Fitting a minibinder to a YwqK family antitoxin

This site on a YwqK family antitoxin from Hymenobacter poses a mixed chemical problem. An exposed strand edge offers backbone hydrogen bonds, while the sheet beside it sets aromatic rings among charges of both signs. A binder has to cover the rings without stranding the polar groups.

Target sequence: MSDLLTSCASWPLSHAHNHHDAKGQRHGRWQEYFDVAEKQLANQGRYRHGRPVGLWRYYNPAQQLERKERFLRVPPQQLAITYYYATGQIAREGKAKYVLRPDGAQFYWFGEWKRYSESGHLQASEYYVKGQLQGKMR

Starting minibinder: EKKVYRFEIIMPKEMVNPRAPVRNAGSPGGMSPLIEAELVDGNDDNVRFVVYFEVPKDVSESAILLALRQLRDLLLRQ

In silico complex, binder last:
Amino acid sequence: MSDLLTSCASWPLSHAHNHHDAKGQRHGRWQEYFDVAEKQLANQGRYRHGRPVGLWRYYNPAQQLERKERFLRVPPQQLAITYYYATGQIAREGKAKYVLRPDGAQFYWFGEWKRYSESGHLQASEYYVKGQLQGKMR
Amino acid sequence: EKKVYRFEIIMPKEMVNPRAPVRNAGSPGGMSPLIEAELVDGNDDNVRFVVYFEVPKDVSESAILLALRQLRDLLLRQ
């Protein structure tokens, strides 16, 4: 069935996360898992009245931090994304946005995206316009 | 009462899980797809993932945003 609606299996014991507000929107601390047994955390962060806010952490099935997303208040509907190597070193970072319209929604990377070696050296700067890579600068 | 809503995700090809179940978008945000999701356009650098859903005319922005995030996570999941 729809696991997207039933991913909150840990709430009975803590009451600290995966709650909804009076309008039925996700609100407060939120955690999702890869598995039904909730042994493999997939991501966690916070919602405010149905909107993700602040810092979100995403993990791979091996429980290594794969990426962070920080939802910005200014400007709204934008987020700063950082991807990590398995070693914990930063691999890539840049910004993305959600664009909501009456008949459609988009998600895409935009602006400068930096790519690093596992040693922390900047290897490339890439530039995106509405998700399309415009060029690489080393 | 209902309207057709187009979701579009554009991201670098190397960030997309090659085993992503793009033909089975499920029911993100509790929405039912009108057609199966499809990978519309790929070049050497990026992919464009498009899917259409039938949604209530009064659907909230939070429900749309949730669906969009869940669709994006479908492409990224390892």

The structures are computed, and each effect on binding comes from a calculated interface score rather than an experiment.

The 78-residue binder pairs its first strand with target Asp103, Ala105 and Phe107, and lays a helix across the neighboring sheet. Each step modifies the incumbent, the best design so far.

Step 1, E61D+S62A+D73N, scores about level with the start, which stays. On the helix, Asp61 keeps the salt bridge to target Arg51, Ala62 loses the hydrogen bond to target Gln25, and Asn73 turns the salt bridge to target Arg67 into a hydrogen bond. These polar details appear negotiable.

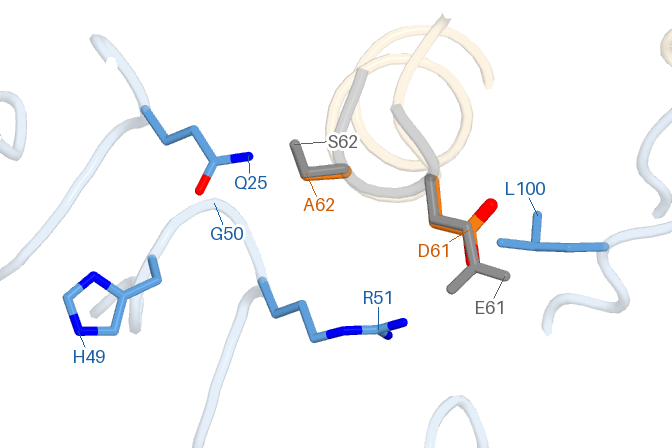
S62A and E61D beside target Gln25, Arg51 and Leu100, with old side chains gray, new ones orange and target residues blue. Here and below, any dashes link polar atoms that lie close in one sampled model; a bond that most other predictions lack is treated as absent in the text.

Step 2, I10V+E14K+R69K, scores above the start and becomes the incumbent. Val10 preserves the strand pairing. In the following loop, Lys14 trades salt bridges with target Arg92 and Arg115 for one with Glu126, though Arg92 stays close. On the helix, Lys69 gives up arginine's hydrogen bonds to target Tyr47 and Tyr58 and rests against Trp56. Its flexible methylene chain may suit that ring, but no substitution is isolated here.

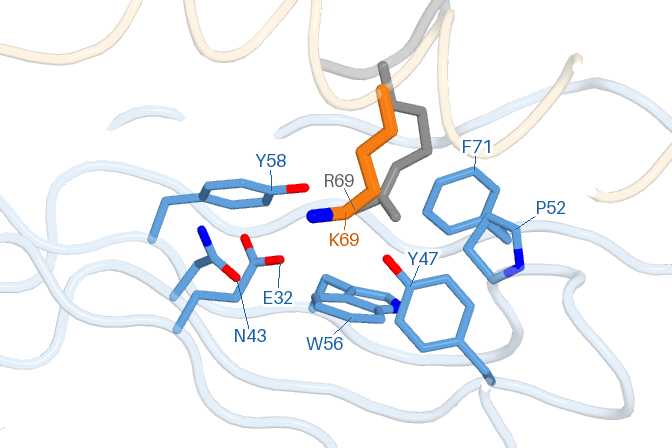
R69K among target Tyr47, Trp56 and Tyr58.

With G42L+N46V, step 3 scores above the incumbent, and both substitutions are carried forward. Leu42, on the second strand, only grazes target Gln132. Val46, on the third, replaces hydrogen bonds to target Gly131 and Gln132 with glancing contact. These contacts do not explain the gain.

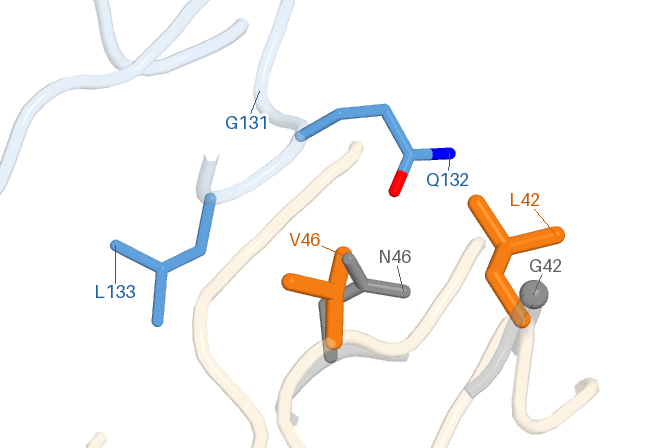
N46V and G42L near target Gly131, Gln132 and Leu133.

Step 4 makes Y5G+F7S+Q78V and scores below the incumbent. Binder Tyr5 lies along the target turn from Arg101 to Ala105, hydrogen bonding to its backbone, and glycine keeps almost none of this. Ser7 adds a bond to target Ala105 and Val78 meets target Pro61, but binder Arg6 loses its backbone pairing with Ala105. Removing both rings plausibly loosens the strand.

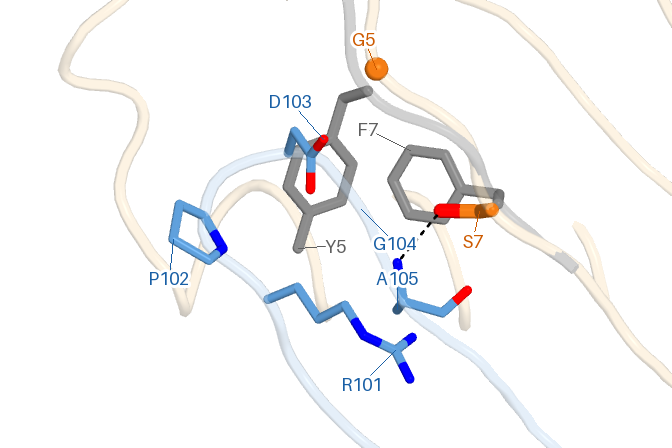
Y5G and F7S along target Arg101 to Ala105.

R77D+Q78F, step 5, also scores below it. At the binder's tail, Asp77 still touches target Phe34 but lacks arginine's hydrogen bond to the Tyr33 backbone. New packing of Phe78 against target Asn60 and Pro61 apparently does not compensate.

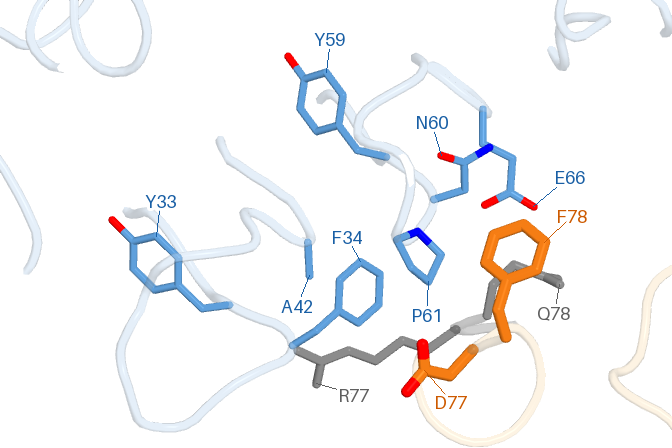
Q78F and R77D near target Tyr33, Phe34, Asn60 and Pro61.

In step 6, F7Y+L65I+L68W scores below the incumbent. Trp68 reaches further across the target, adding Phe71 and Ala105, but Ile65 loses target Tyr98 and Tyr7 hardly reaches Ala105. The larger ring may crowd the junction of helix and strand.

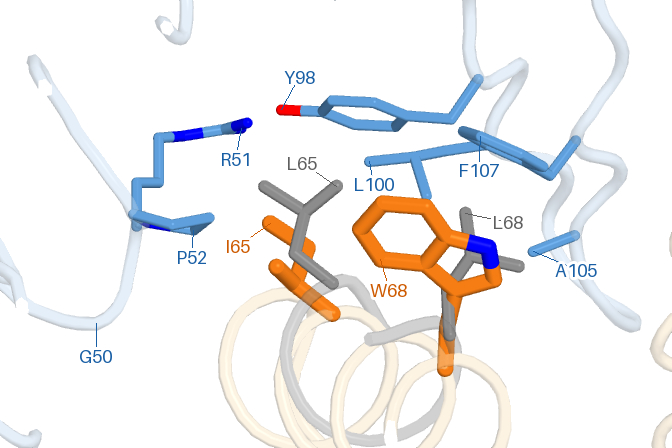
L65I and L68W against target Pro52, Tyr98 and Phe107.

Step 7, V10I+K14D, leaves the score essentially unchanged and is not kept. Ile10 makes the same contacts as valine, and Asp14 recovers the salt bridges to target Arg92 and Arg115. With partners of both signs nearby, this binder loop seems to accept either charge.

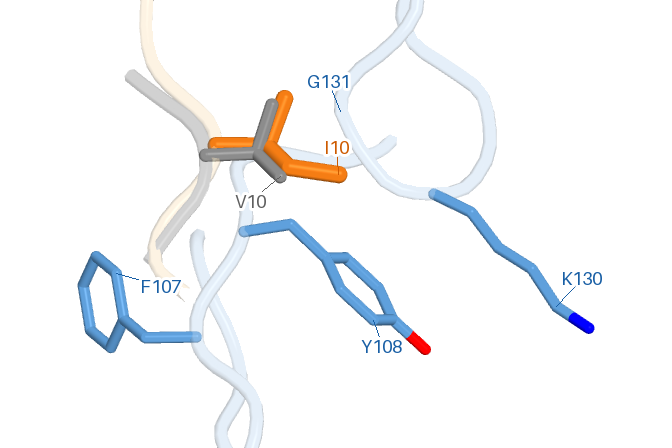
V10I beside target Phe107 and Gly131.

L42I+D73N scores about level in step 8, so the incumbent stands. Ile42 settles against target Gln132, while binder Asn43 loses its hydrogen bond there. Neutral Asn73 still bonds to target Arg67 and avoids a like charge near Glu32, which may offset the lost salt bridge.

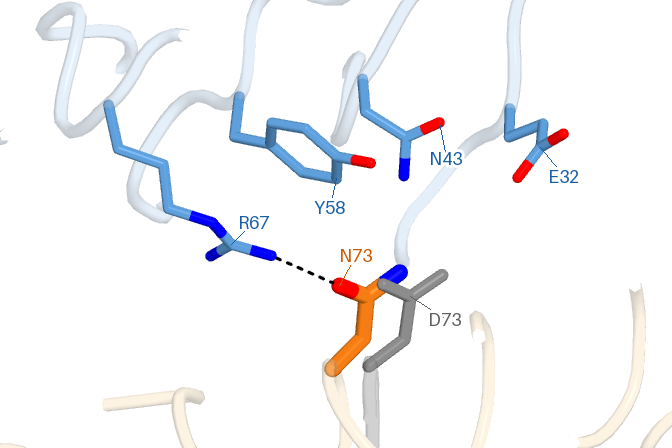
D73N among target Glu32, Tyr58 and Arg67.

Step 9, R6L+S62N+D73M, scores below the incumbent. Leu6 retains the backbone pairing, and Asn62 gains hydrogen bonds to target His49 and Arg51. Met73, however, abandons target Arg67, which both aspartate and asparagine engage, and binder Met11 leaves target Phe107 and Trp109. Either loss could matter.

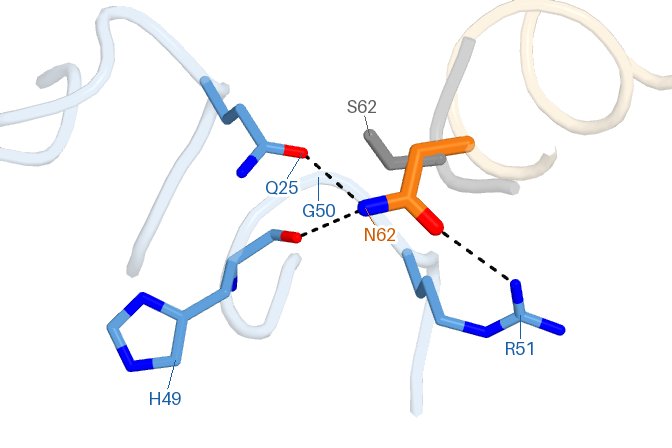
S62N beside target Gln25, His49 and Arg51.

P12V+E61I+L65W puts step 10 far below the incumbent. Val12, ending the first strand, exchanges target Tyr128 for Tyr83, and Ile61 only brushes target Leu100. Trp65 touches more of the target than leucine does, yet binder Tyr5 and Met11 both lose contacts. Bulk under the helix, or loss of proline's rigidity, may disturb the strand's seating.

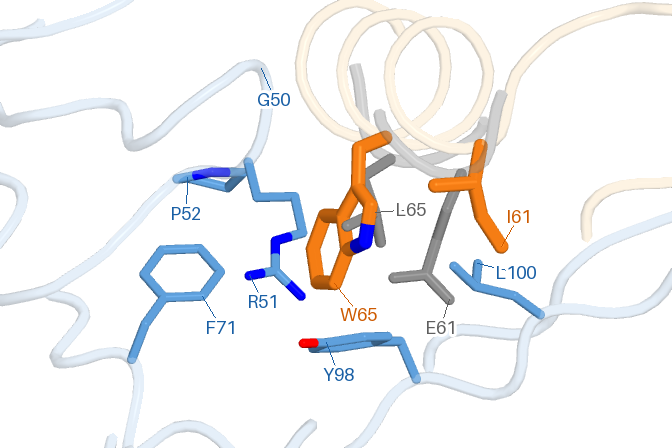
L65W and E61I near target Arg51, Phe71, Tyr98 and Leu100.

Step 11 introduces I9T+K69I+R72H and scores below the incumbent. Lys69, which in the incumbent also reaches target Glu32, and Arg72, which pairs with target Glu69, both give up salt bridges for packing on aromatic rings. Thr9 swaps packing on target Phe107 for a hydrogen bond to its backbone. The binder shifts and its Val10 unpairs from Phe107, so the cost may be spread widely.

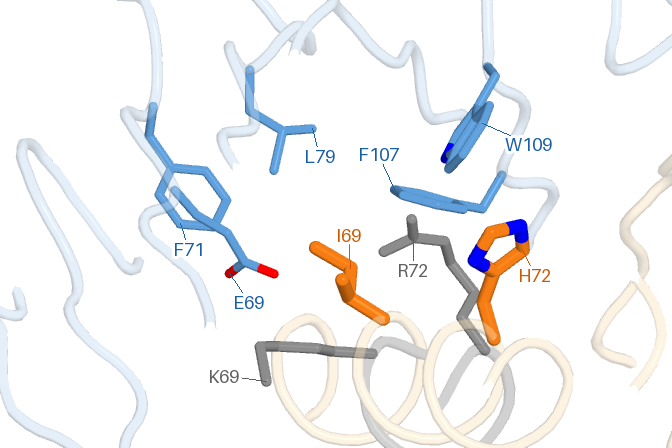
K69I and R72H near target Glu69, Phe107 and Trp109, with the old binder superimposed on the new pose.

In step 12, D73S+L76R scores far below the incumbent. Ser73 gives up the salt bridge to target Arg67, while Arg76 brings a positive charge beside that same arginine, despite pairing with target Glu66. Repulsion may be why the binder moves and its distant Tyr5 loses hydrogen bonds.

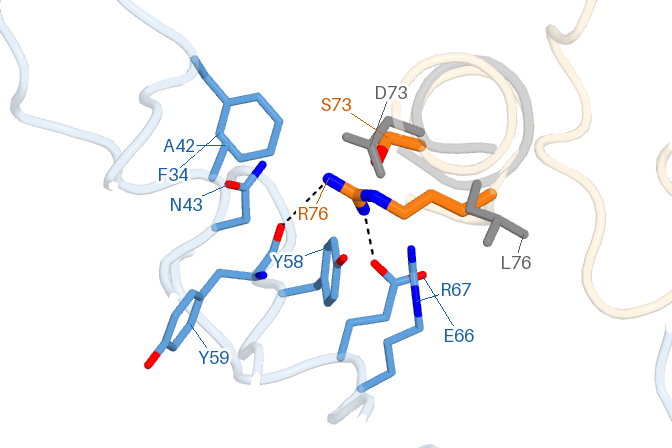
L76R and D73S near target Tyr58, Glu66 and Arg67.

Step 13, V10I+R77K, roughly ties with the incumbent and is not adopted. Ile10 again behaves like valine. Lys77 stays against target Phe34 without bonding to Tyr33, suggesting that losing this bond does not by itself explain step 5.

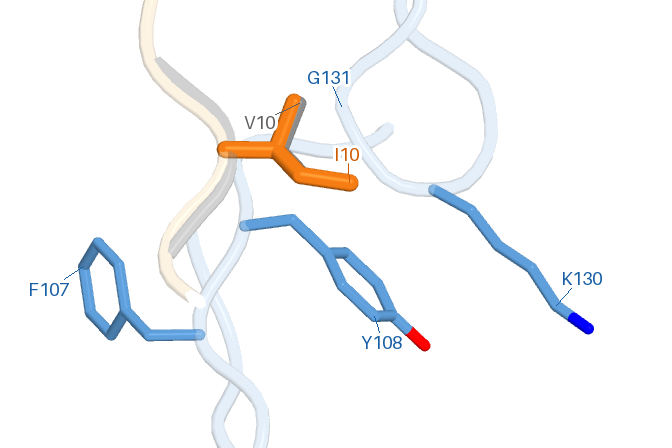
V10I with target Phe107, Tyr108 and Gly131.

With L42F+Q70R+L76E, step 14 scores below the incumbent. Phe42 finds no lasting contact, and Arg70 pairs with target Glu32 but approaches Arg26. Glu76 replaces leucine's packing on target Arg67 with a salt bridge and bonds to Tyr83, at the price of lying near target Glu69. Each new charge thus meets both attraction and repulsion.

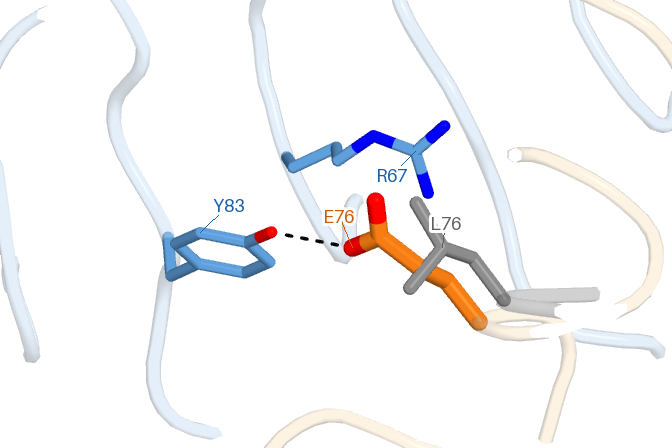
L76E beside target Arg67 and Tyr83.

Step 15, L76D+R77K, likewise scores below it. Asp76 engages target Arg67 and Tyr83, again close to Glu69, while Lys77 leaves target Phe34. Since R77K is tolerated in step 13, the leucine's replacement is the likelier cause, perhaps because a charge here cannot repay the cost of shedding water.

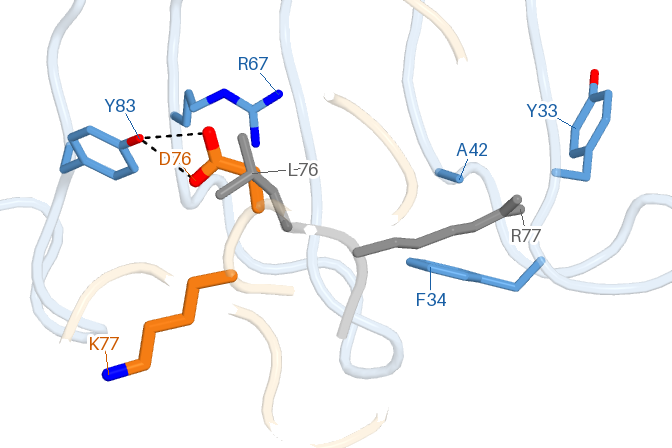
L76D and R77K near target Phe34, Arg67 and Tyr83.

E8D+L65Y makes no appreciable difference in step 16, and the incumbent remains. Asp8 loses side-chain contact with target Gln106 but keeps the backbone pairing. Tyr65 leaves target Tyr98 and hydrogen bonds to Arg51 and Gln77, so a ring can fit here, possibly helped by its polar tip.

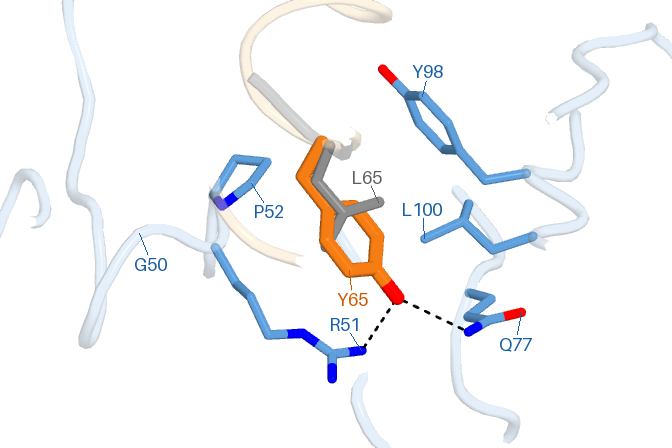
L65Y among target Arg51, Gln77, Tyr98 and Leu100.

Step 17, Y5R+M11A+M15I, scores below the incumbent. Arg5 touches only Asp103 of the target turn, Ala11 is too short for target Phe107 and Trp109, and Ile15 loses target Arg92. Thinner packing at both ends of the strand is a reasonable explanation.

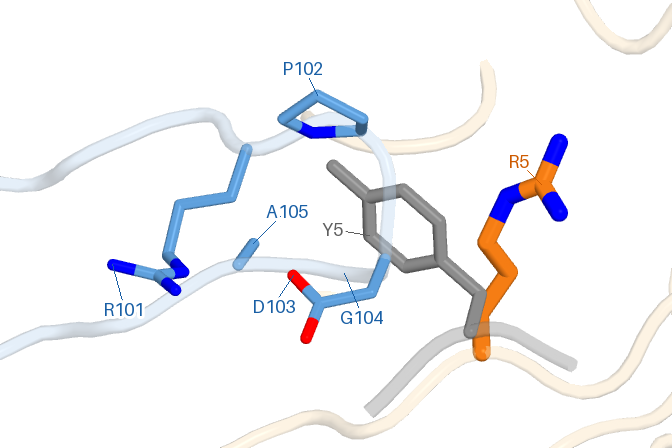
Y5R along target Arg101 to Ala105.

In step 18, Y5H+L66A also scores below it. His5 bonds to the backbone of target Pro102 but covers less of the turn than tyrosine. Ala66 gives up leucine's packing against target Arg26 and Tyr47. The two losses cannot be separated.

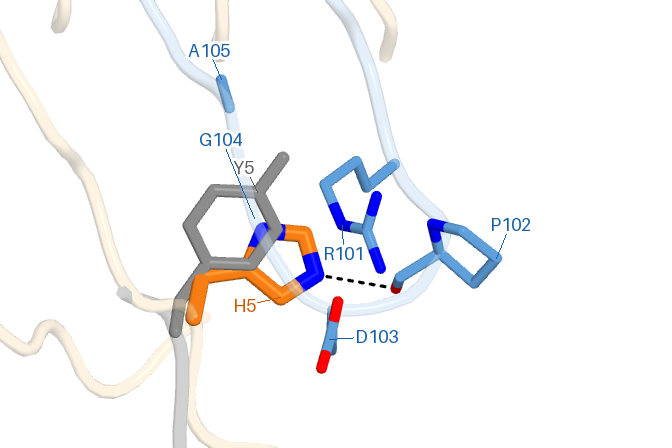
Y5H beside target Pro102, Asp103 and Gly104.

The best design overall is that of step 3, which carries I10V+E14K+G42L+N46V+R69K and scores above the start with a confidently predicted interface.

Final sequence: EKKVYRFEIVMPKKMVNPRAPVRNAGSPGGMSPLIEAELVDLNDDVVRFVVYFEVPKDVSESAILLALKQLRDLLLRQ

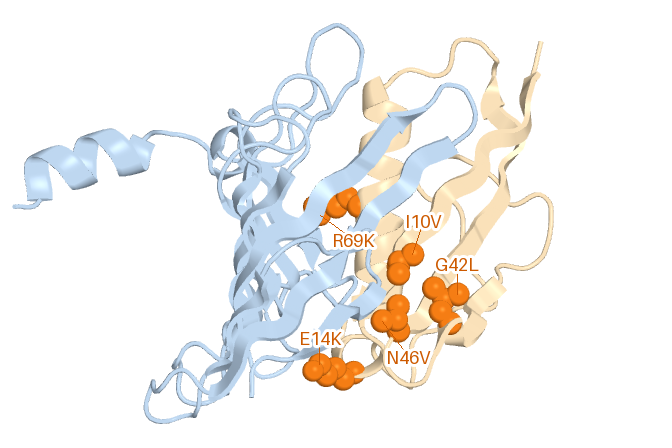
The final complex, with the target pale blue, the binder pale orange and side chains that differ from the start as orange spheres.

The predictions favor a binder whose residues 6, 8 and 10 pair through their backbone with the target's strand edge, with some freedom in side chain. Around them they favor tyrosine at 5 to cover the target turn, and nonpolar Phe7, Ile9, Met11, Pro12 and Met15 over target Ala105, Phe107 and Trp109. On the binder helix, they favor leucine or tyrosine at 65, leucines at 66, 68 and 76, basic Lys69 and Arg72, and aspartate or asparagine at 73 facing target Arg67. Aliphatic residues at binder positions 42 and 46 are favored as a pair, while 14 takes either charge.

Because the substitutions come in groups, these individual preferences are inferences. With that caution, the predictions argue against replacing binder Tyr5, putting tryptophan at 65 or 68, removing both positive charges at 69 and 72, or placing a charge of either sign at 76.